Biochemist: The target is FK506-binding protein 1A: MGVTKELKSPGNGVDFPKKGDFVTIHYTGRLTDGSKFDSSVDRNEPFQTQIGTGRVIKGWDEGVPQMSLGEKAVLTITPDYGYGARGFPPVIPGNSTLIFEVELLGINNKRA

The starting nanobody is: QVQLQESGGGLVQPGSSLRLSCAASGFTFDLYNMHWVRQAPGKGPEWVSIITGKEGKTNYATSVKGRFSISRDNPSKTLYLQMNSLRPEDSAVYYCARDKDLVPALDPLSGLDYRGQGTQVTVSS

This is the structural model for those sequences.
Amino acid sequence: MGVTKELKSPGNGVDFPKKGDFVTIHYTGRLTDGSKFDSSVDRNEPFQTQIGTGRVIKGWDEGVPQMSLGEKAVLTITPDYGYGARGFPPVIPGNSTLIFEVELLGINNKRA
Amino acid sequence: QVQLQESGGGLVQPGSSLRLSCAASGFTFDLYNMHWVRQAPGKGPEWVSIITGKEGKTNYATSVKGRFSISRDNPSKTLYLQMNSLRPEDSAVYYCARDKDLVPALDPLSGLDYRGQGTQVTVSS
């Protein structure tokens, strides 16, 4: 239950986001049926957020700090770490498991 | 450069209809979910509606559900809001807004990165 991380490409193994850090990320999100609901990669526009502070879903706040700078990983996020029973209609149905391909491009001013 | 330009507002009587348009340029329109947001004088912004980029799925604020209809034409890069059965409380400046990163964000307004200049809708009795 929660978030699981599957390593796809290692990062530097030393620089990990801490609570309150600003991260720069490329992501592609899919539902379990394979349908893509969003992608910063498709837009060629990385996402930036403060991590560990409740600005994003819990699966990201807990999963992204497990990644080192430059890492590519897949985060599989159960509904309770995502949008729960309500979902985020019309984009995310209720009780959805979310699958994110994530690349950690930056931590504060440091870049991969 | 991202540009959003709303039009179609005006002064109308209660019960009337209006159709708002939003011309978009400077980005790949069909890759972004789009929203309508409104702001009455002295109030904060109120989310009105969303339409998804490719599948065209929609949702509405409770206050407008059944009366307003959002649509888009991706080839012409245009977003629309059909407003029926207008009420005085619908009076506001209406903005179209681009949704950059709705997911993973936690609320509809926090994911919006650009909006237009707005178009005034005034419903007077």

Structural biologist: Every structure and binding outcome here is computed rather than measured.

Biochemist: Numbering each chain sequentially, will the target be bound less tightly after the binder edits Thr52Leu + Lys100Gln + Asp107Met?

Structural biologist: Yes, less tightly, by prediction. Neither this design nor the start has a reliable pose, so contacts cannot explain why. The start remains the parent sequence.

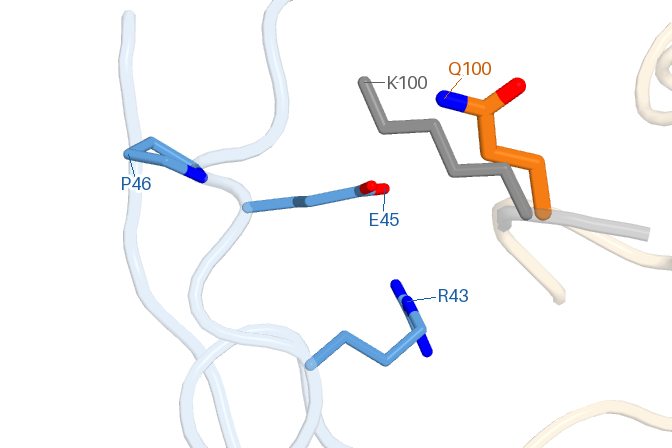
Lys100Gln near target Arg43 and Glu45, with the old side chain gray, the new one orange and target residues blue. Only one of the repeated predictions is pictured each time, with dashes for its possible hydrogen bonds; the text goes by what most predictions agree on, which may be fewer bonds.

Biochemist: If the parent sequence acquires Asp101Ile + Pro108Glu, which way does binding move?

Structural biologist: Upward, the prediction says, so both edits carry forward. A defined pose emerges, with CDR3 residues Ile101 against target Phe47 and Glu108 against target Phe88. Isoleucine may suit an aromatic neighbour better than aspartate does, though either edit could be responsible.

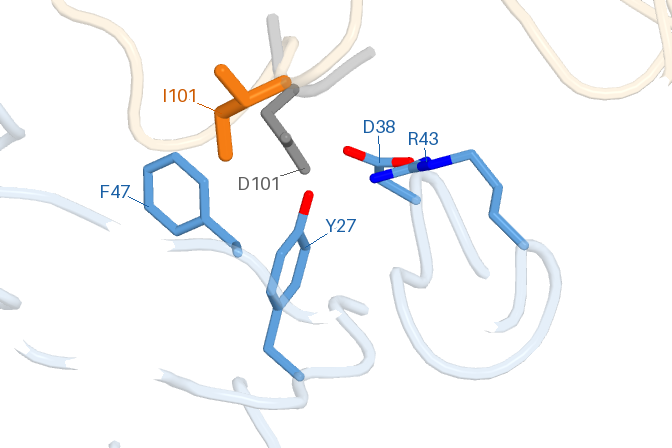
Asp101Ile with target Tyr27, Asp38, Arg43 and Phe47.

Biochemist: Does the Thr52Val + Lys57Val + Val103Ile + Pro104Leu design hold on more tightly?

Structural biologist: Seemingly not; its predicted grip loosens. In the parent sequence, Val103 and Pro104 occupy a hydrophobic pocket including target Val56, Trp60 and Phe100, while Lys57 rests on target Pro90. Larger side chains might crowd the pocket, but the new pose is too uncertain to tell.

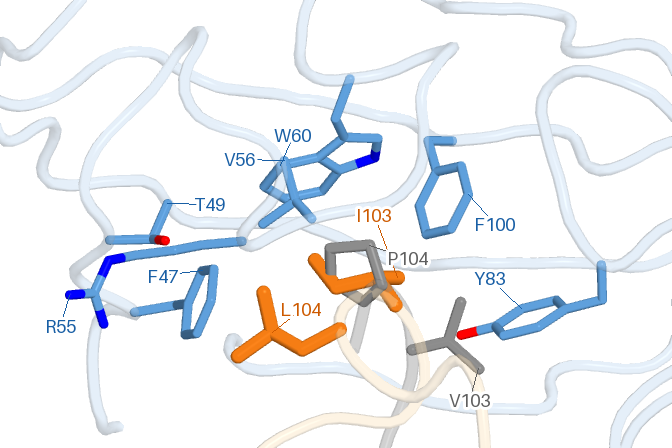
Val103Ile + Pro104Leu with target Phe47, Val56, Trp60 and Phe100.

Biochemist: After Asp107Val + Glu108Val, does the nanobody bind more or less avidly?

Structural biologist: Far less avidly, as modelled. Both acidic residues lie by target Phe88, Asp107 only marginally. Without them no dependable pose remains; perhaps this stretch prefers polar side chains.

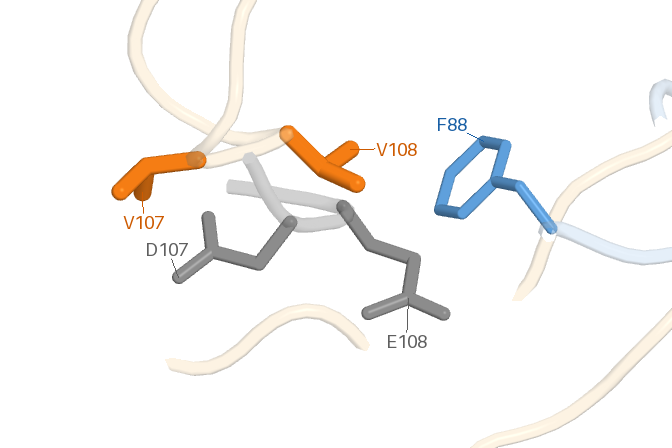
Asp107Val + Glu108Val with target Phe88.

Biochemist: Would Asn33Val + Thr58Val + Leu102Gly make binding worse or better?

Structural biologist: Neither, by prediction, so the parent sequence stays. Glycine gives up leucine's packing against target Phe88 and Val91. Neighbours may compensate: the binder's Ile101 backbone gains a hydrogen bond to target Tyr27, and Val103 reaches target Asp38 and Val91.

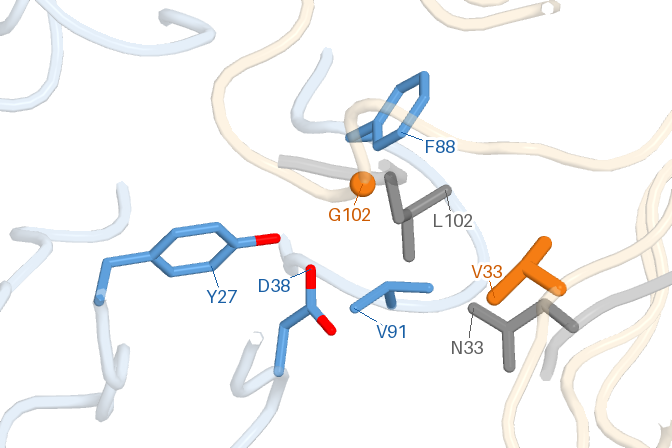
Asn33Val + Leu102Gly with target Tyr27, Asp38, Phe88 and Val91.

Biochemist: Does Asn33Tyr + Ile101His + Pro104Ala hurt binding?

Structural biologist: No, it helps predicted binding, and this becomes the parent sequence. Tyr33 hydrogen-bonds to the target's Phe37 backbone. His101 keeps contact with target Phe47 and adds a hydrogen bond to target Tyr27, which isoleucine's side chain cannot make. Ala104 loses proline's pocket packing, while the binder's Leu102 backbone gains a bond to target Tyr83. No edit can be credited alone.

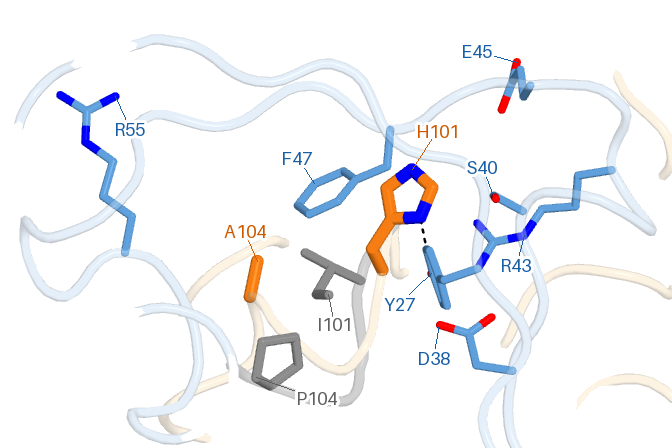
Ile101His + Pro104Ala near target Tyr27, Arg43 and Phe47, with the old binder laid onto the new pose.

Biochemist: Will the target be bound less tightly after Leu102Ile + Asp107Asn?

Structural biologist: No, about equally tightly in the prediction, so neither edit is kept. Isoleucine loses target Ile92 but preserves the other packing and the backbone bonds to target Asp38 and Tyr83. Binder position 107 only grazes target Phe88 either way.

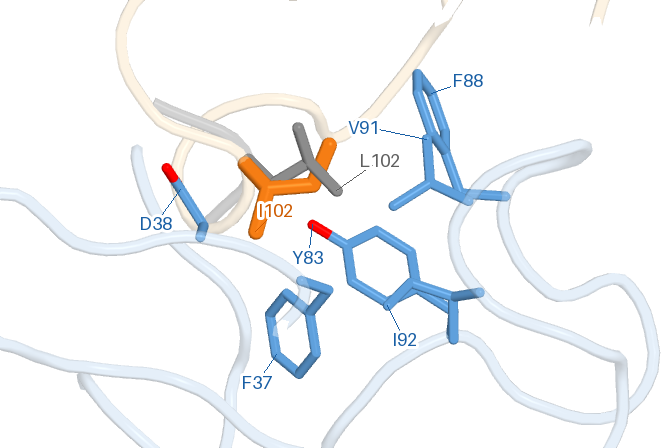
Leu102Ile with target Phe37, Asp38, Tyr83 and Ile92.

Biochemist: Which way would binding move with Tyr32Phe + Ile50Gln + Leu102Met + Ala105Val?

Structural biologist: Sharply downward, by prediction, leaving no trustworthy pose. Phe32 lacks the hydroxyl that probably bonds to target Glu45, and Gln50 makes a contact with target Pro90 polar. The other edits reshape side chains lying against target Phe88. Any could contribute.

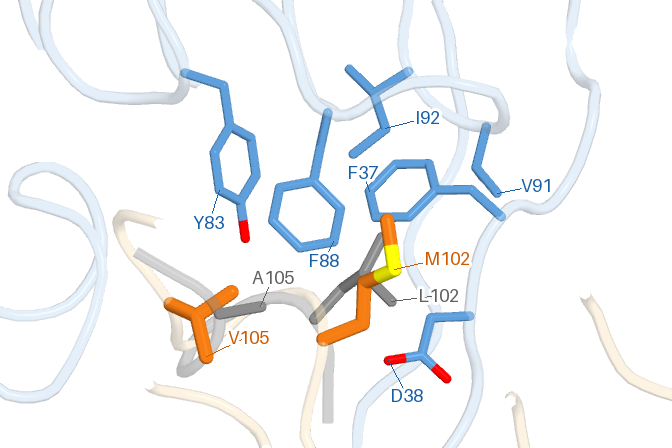
Leu102Met + Ala105Val with target Phe37, Tyr83, Phe88 and Val91.

Biochemist: Does the Tyr33Asn + Lys57Arg + Asp99Ala + Leu102Ile design hold on more tightly?

Structural biologist: Seemingly yes; its predicted grip is far tighter, making it the parent sequence. Arg57 adds a hydrogen bond to the target's Pro90 backbone, and Ile102 packs against target Tyr83, though Asn33 gives up tyrosine's bond. Ala99 removes a charge that made little contact, possibly helping CDR3 settle. Binder Val103 also gains packing against target Ile57, and the binder's Ala105 backbone bonds to target Tyr83.

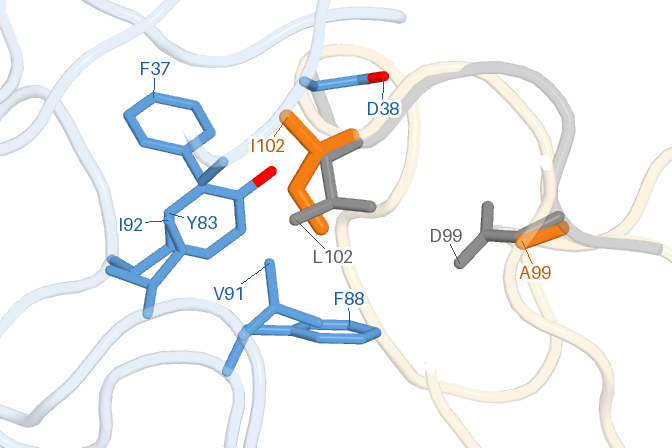
Asp99Ala + Leu102Ile with target Phe37, Asp38, Tyr83 and Phe88.

Biochemist: After Arg57Lys + Ile102Leu, is binding more or less avid?

Structural biologist: Apparently neither; computed binding looks unchanged, and the parent sequence stands. Lysine loses the bond to target Pro90, while leucine packs much like isoleucine. Since these reversions cost little, the preceding gain probably comes from Tyr33Asn, Asp99Ala or both.

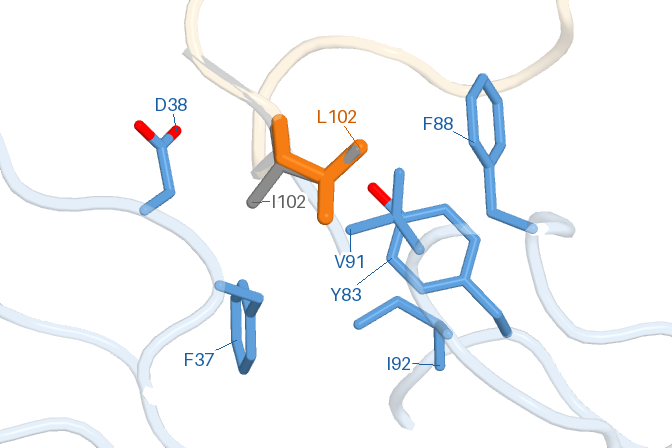
Ile102Leu with target Phe37, Phe88, Val91 and Ile92.

Biochemist: Would Thr58Trp + Arg98Tyr make this binder worse or better?

Structural biologist: Worse, as predicted. Binder position 58 still just brushes target Pro90. Tyr98 loses arginine's faint contact with target Glu45, which gains a salt bridge to binder Lys100. These contacts do not explain the decline.

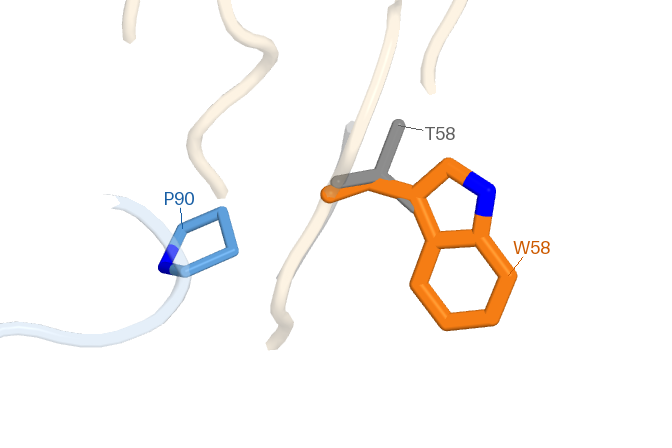
Thr58Trp with target Pro90.

Biochemist: Does Asn59Leu + Val103Tyr hurt binding?

Structural biologist: Yes, it hurts predicted binding badly. Leu59 rests on target Pro89, and Tyr103 stays in the pocket, newly reaching target Tyr27 and Val56. However, binder Ala105 loses its backbone bond to target Tyr83. The large ring may displace the loop, though its effect is not isolated.

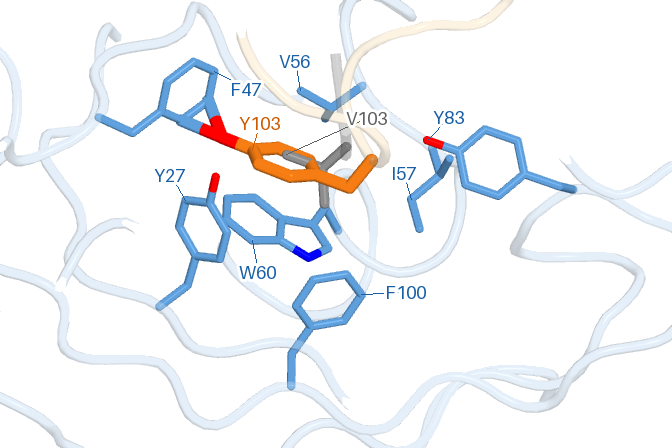
Val103Tyr with target Tyr27, Phe47, Trp60 and Tyr83.

Biochemist: Will the target be bound less tightly after Ile50Leu + Ile102Val + Ala104Pro + Ala105Val?

Structural biologist: Yes, far less tightly, as modelled. Leu50 still meets target Pro90, but the smaller Val102 loses packing against target Phe37, Asp38 and Tyr83. Pro104 takes over binder Val103's backbone bond to target Ile57, and Val105 moves from target Phe88 to Phe47. The loop seems to slip into a less favorable register.

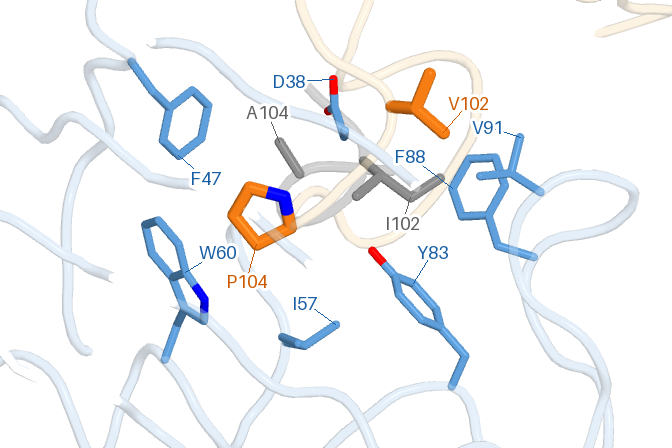
Ile102Val + Ala104Pro with target Asp38, Ile57, Trp60 and Tyr83.

Biochemist: If the parent sequence acquires Tyr32Arg + Thr58Phe + Lys100Glu + Val103His, where does binding go?

Structural biologist: Steeply downward, the prediction suggests. Arg32 loses the hydrogen bond to target Glu45 and brings a like charge beside target Arg43. His103 puts a polar ring in the hydrophobic pocket. Both are plausible costs, whereas the other edited positions remain peripheral.

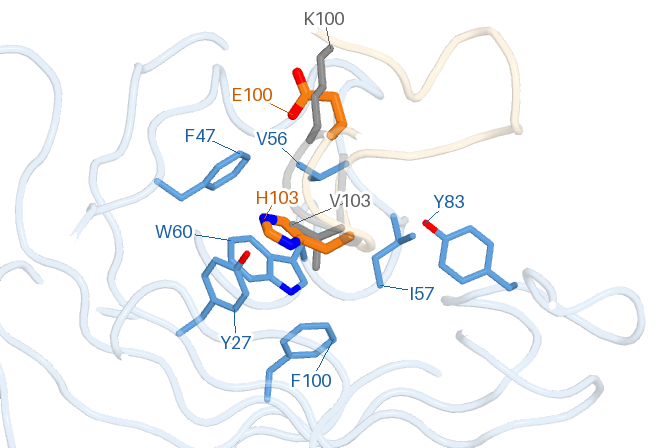
Lys100Glu + Val103His with target Phe47, Ile57, Trp60 and Phe100.

Biochemist: Does the Leu31Ile + Tyr32Gln + Asn59Asp + Glu108Val design hold on more tightly?

Structural biologist: Seemingly not; its computed grip weakens. Val108 cannot keep glutamate's salt bridge to target Arg86, and Gln32 hydrogen-bonds to target Arg43 instead of Glu45. New packing, of Ile31 against target Asp42 and Asp59 against target Pro90, apparently fails to compensate.

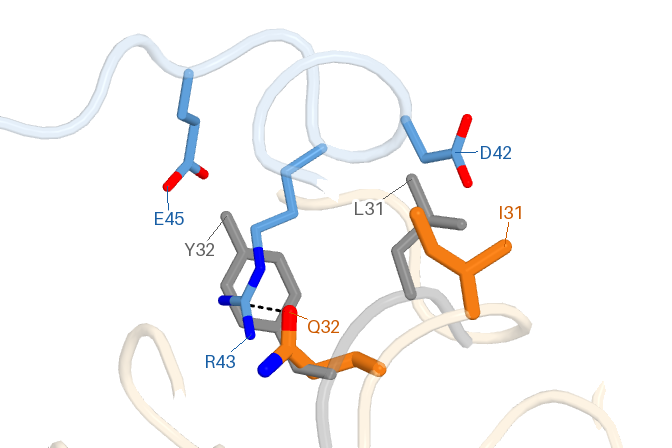
Leu31Ile + Tyr32Gln with target Asp42, Arg43 and Glu45.

Biochemist: After Arg57Lys + His101Asp + Ile102Leu, does it bind more or less avidly?

Structural biologist: Apparently neither; predicted binding is similar, so the parent sequence stays. The two reversions were already neutral together, suggesting His101Asp is tolerated. Aspartate keeps the hydrogen bond to target Tyr27 and forms a salt bridge with target Arg43, perhaps offsetting repulsion from target Asp38.

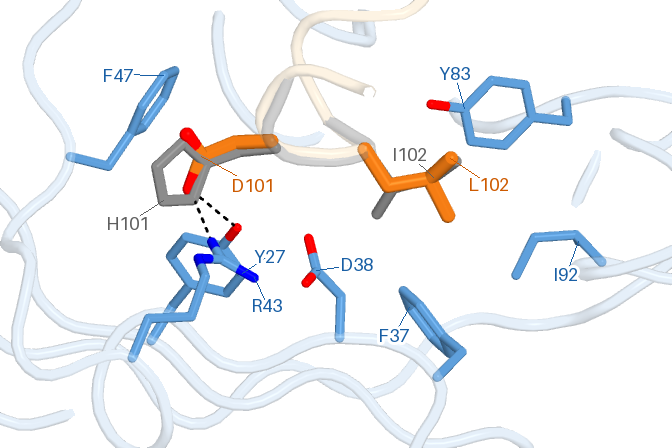
His101Asp + Ile102Leu with target Tyr27, Asp38, Arg43 and Tyr83.

Biochemist: Would Arg57Thr + Arg98Lys + His101Phe make binding worse or better?

Structural biologist: Much worse, by prediction. Phe101 preserves histidine's packing but cannot make its hydrogen bonds to target Tyr27 and Arg43. That may matter most, since the bond to target Pro90 that Thr57 loses appeared dispensable, and Lys98 forfeits only a glancing contact. Still, the edits are not separated.

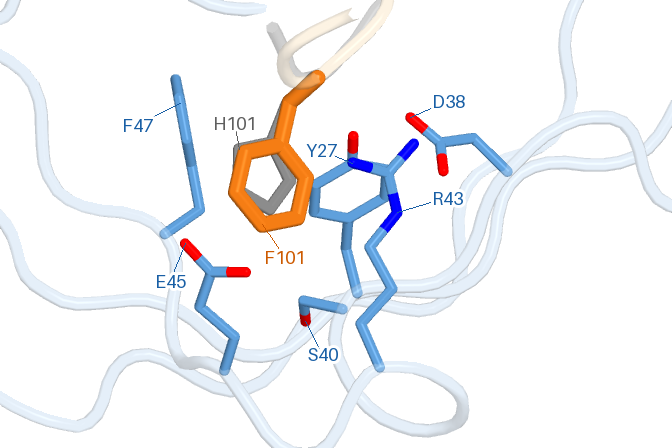
His101Phe with target Tyr27, Ser40, Arg43 and Phe47.

Biochemist: Which design is best overall?

Structural biologist: The one formed by Tyr33Asn + Lys57Arg + Asp99Ala + Leu102Ile, predicted to bind far better than the start. Its net edits are Lys57Arg + Asp99Ala + Asp101His + Leu102Ile + Pro104Ala + Pro108Glu, giving: QVQLQESGGGLVQPGSSLRLSCAASGFTFDLYNMHWVRQAPGKGPEWVSIITGKEGRTNYATSVKGRFSISRDNPSKTLYLQMNSLRPEDSAVYYCARAKHIVAALDELSGLDYRGQGTQVTVSS

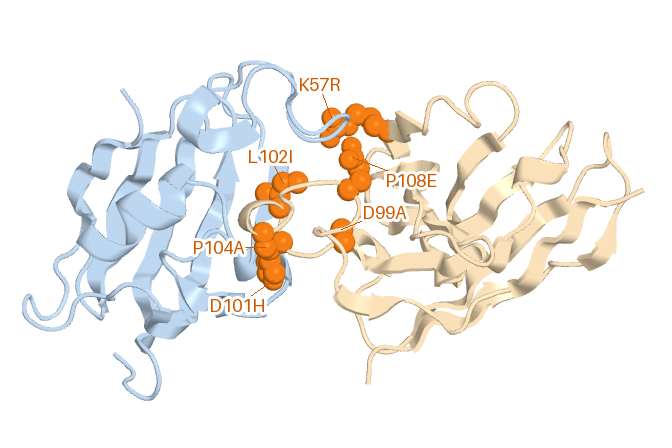
The final complex, with the target pale blue, the binder pale orange and side chains differing from the start as orange spheres.

Biochemist: What does this target want from a binder?

Structural biologist: The predictions favor an interface carried by CDR3. Binder position 101 does best with a hydrogen-bonding side chain, histidine or aspartate, facing target Tyr27 and Arg43. Isoleucine or leucine suits 102, against target Phe37, Phe88 and Val91. A compact Val103 fills the pocket at target Trp60, followed by small alanines at 104 and 105 and by Leu106 against target Val56. Backbone bonds to target Asp38, Ile57 and Tyr83 anchor this loop.

Around it, the predictions favor Tyr32 facing target Glu45, Glu108 facing target Arg86, Ile50 and either arginine or lysine at 57 against target Pro90, and the binder combination of Asn33 and Ala99. Judging from combined edits, they disfavor large rings at 103, phenylalanine at 101, valine at 108, positive charge at 32, and changes that shift the loop's register in the pocket.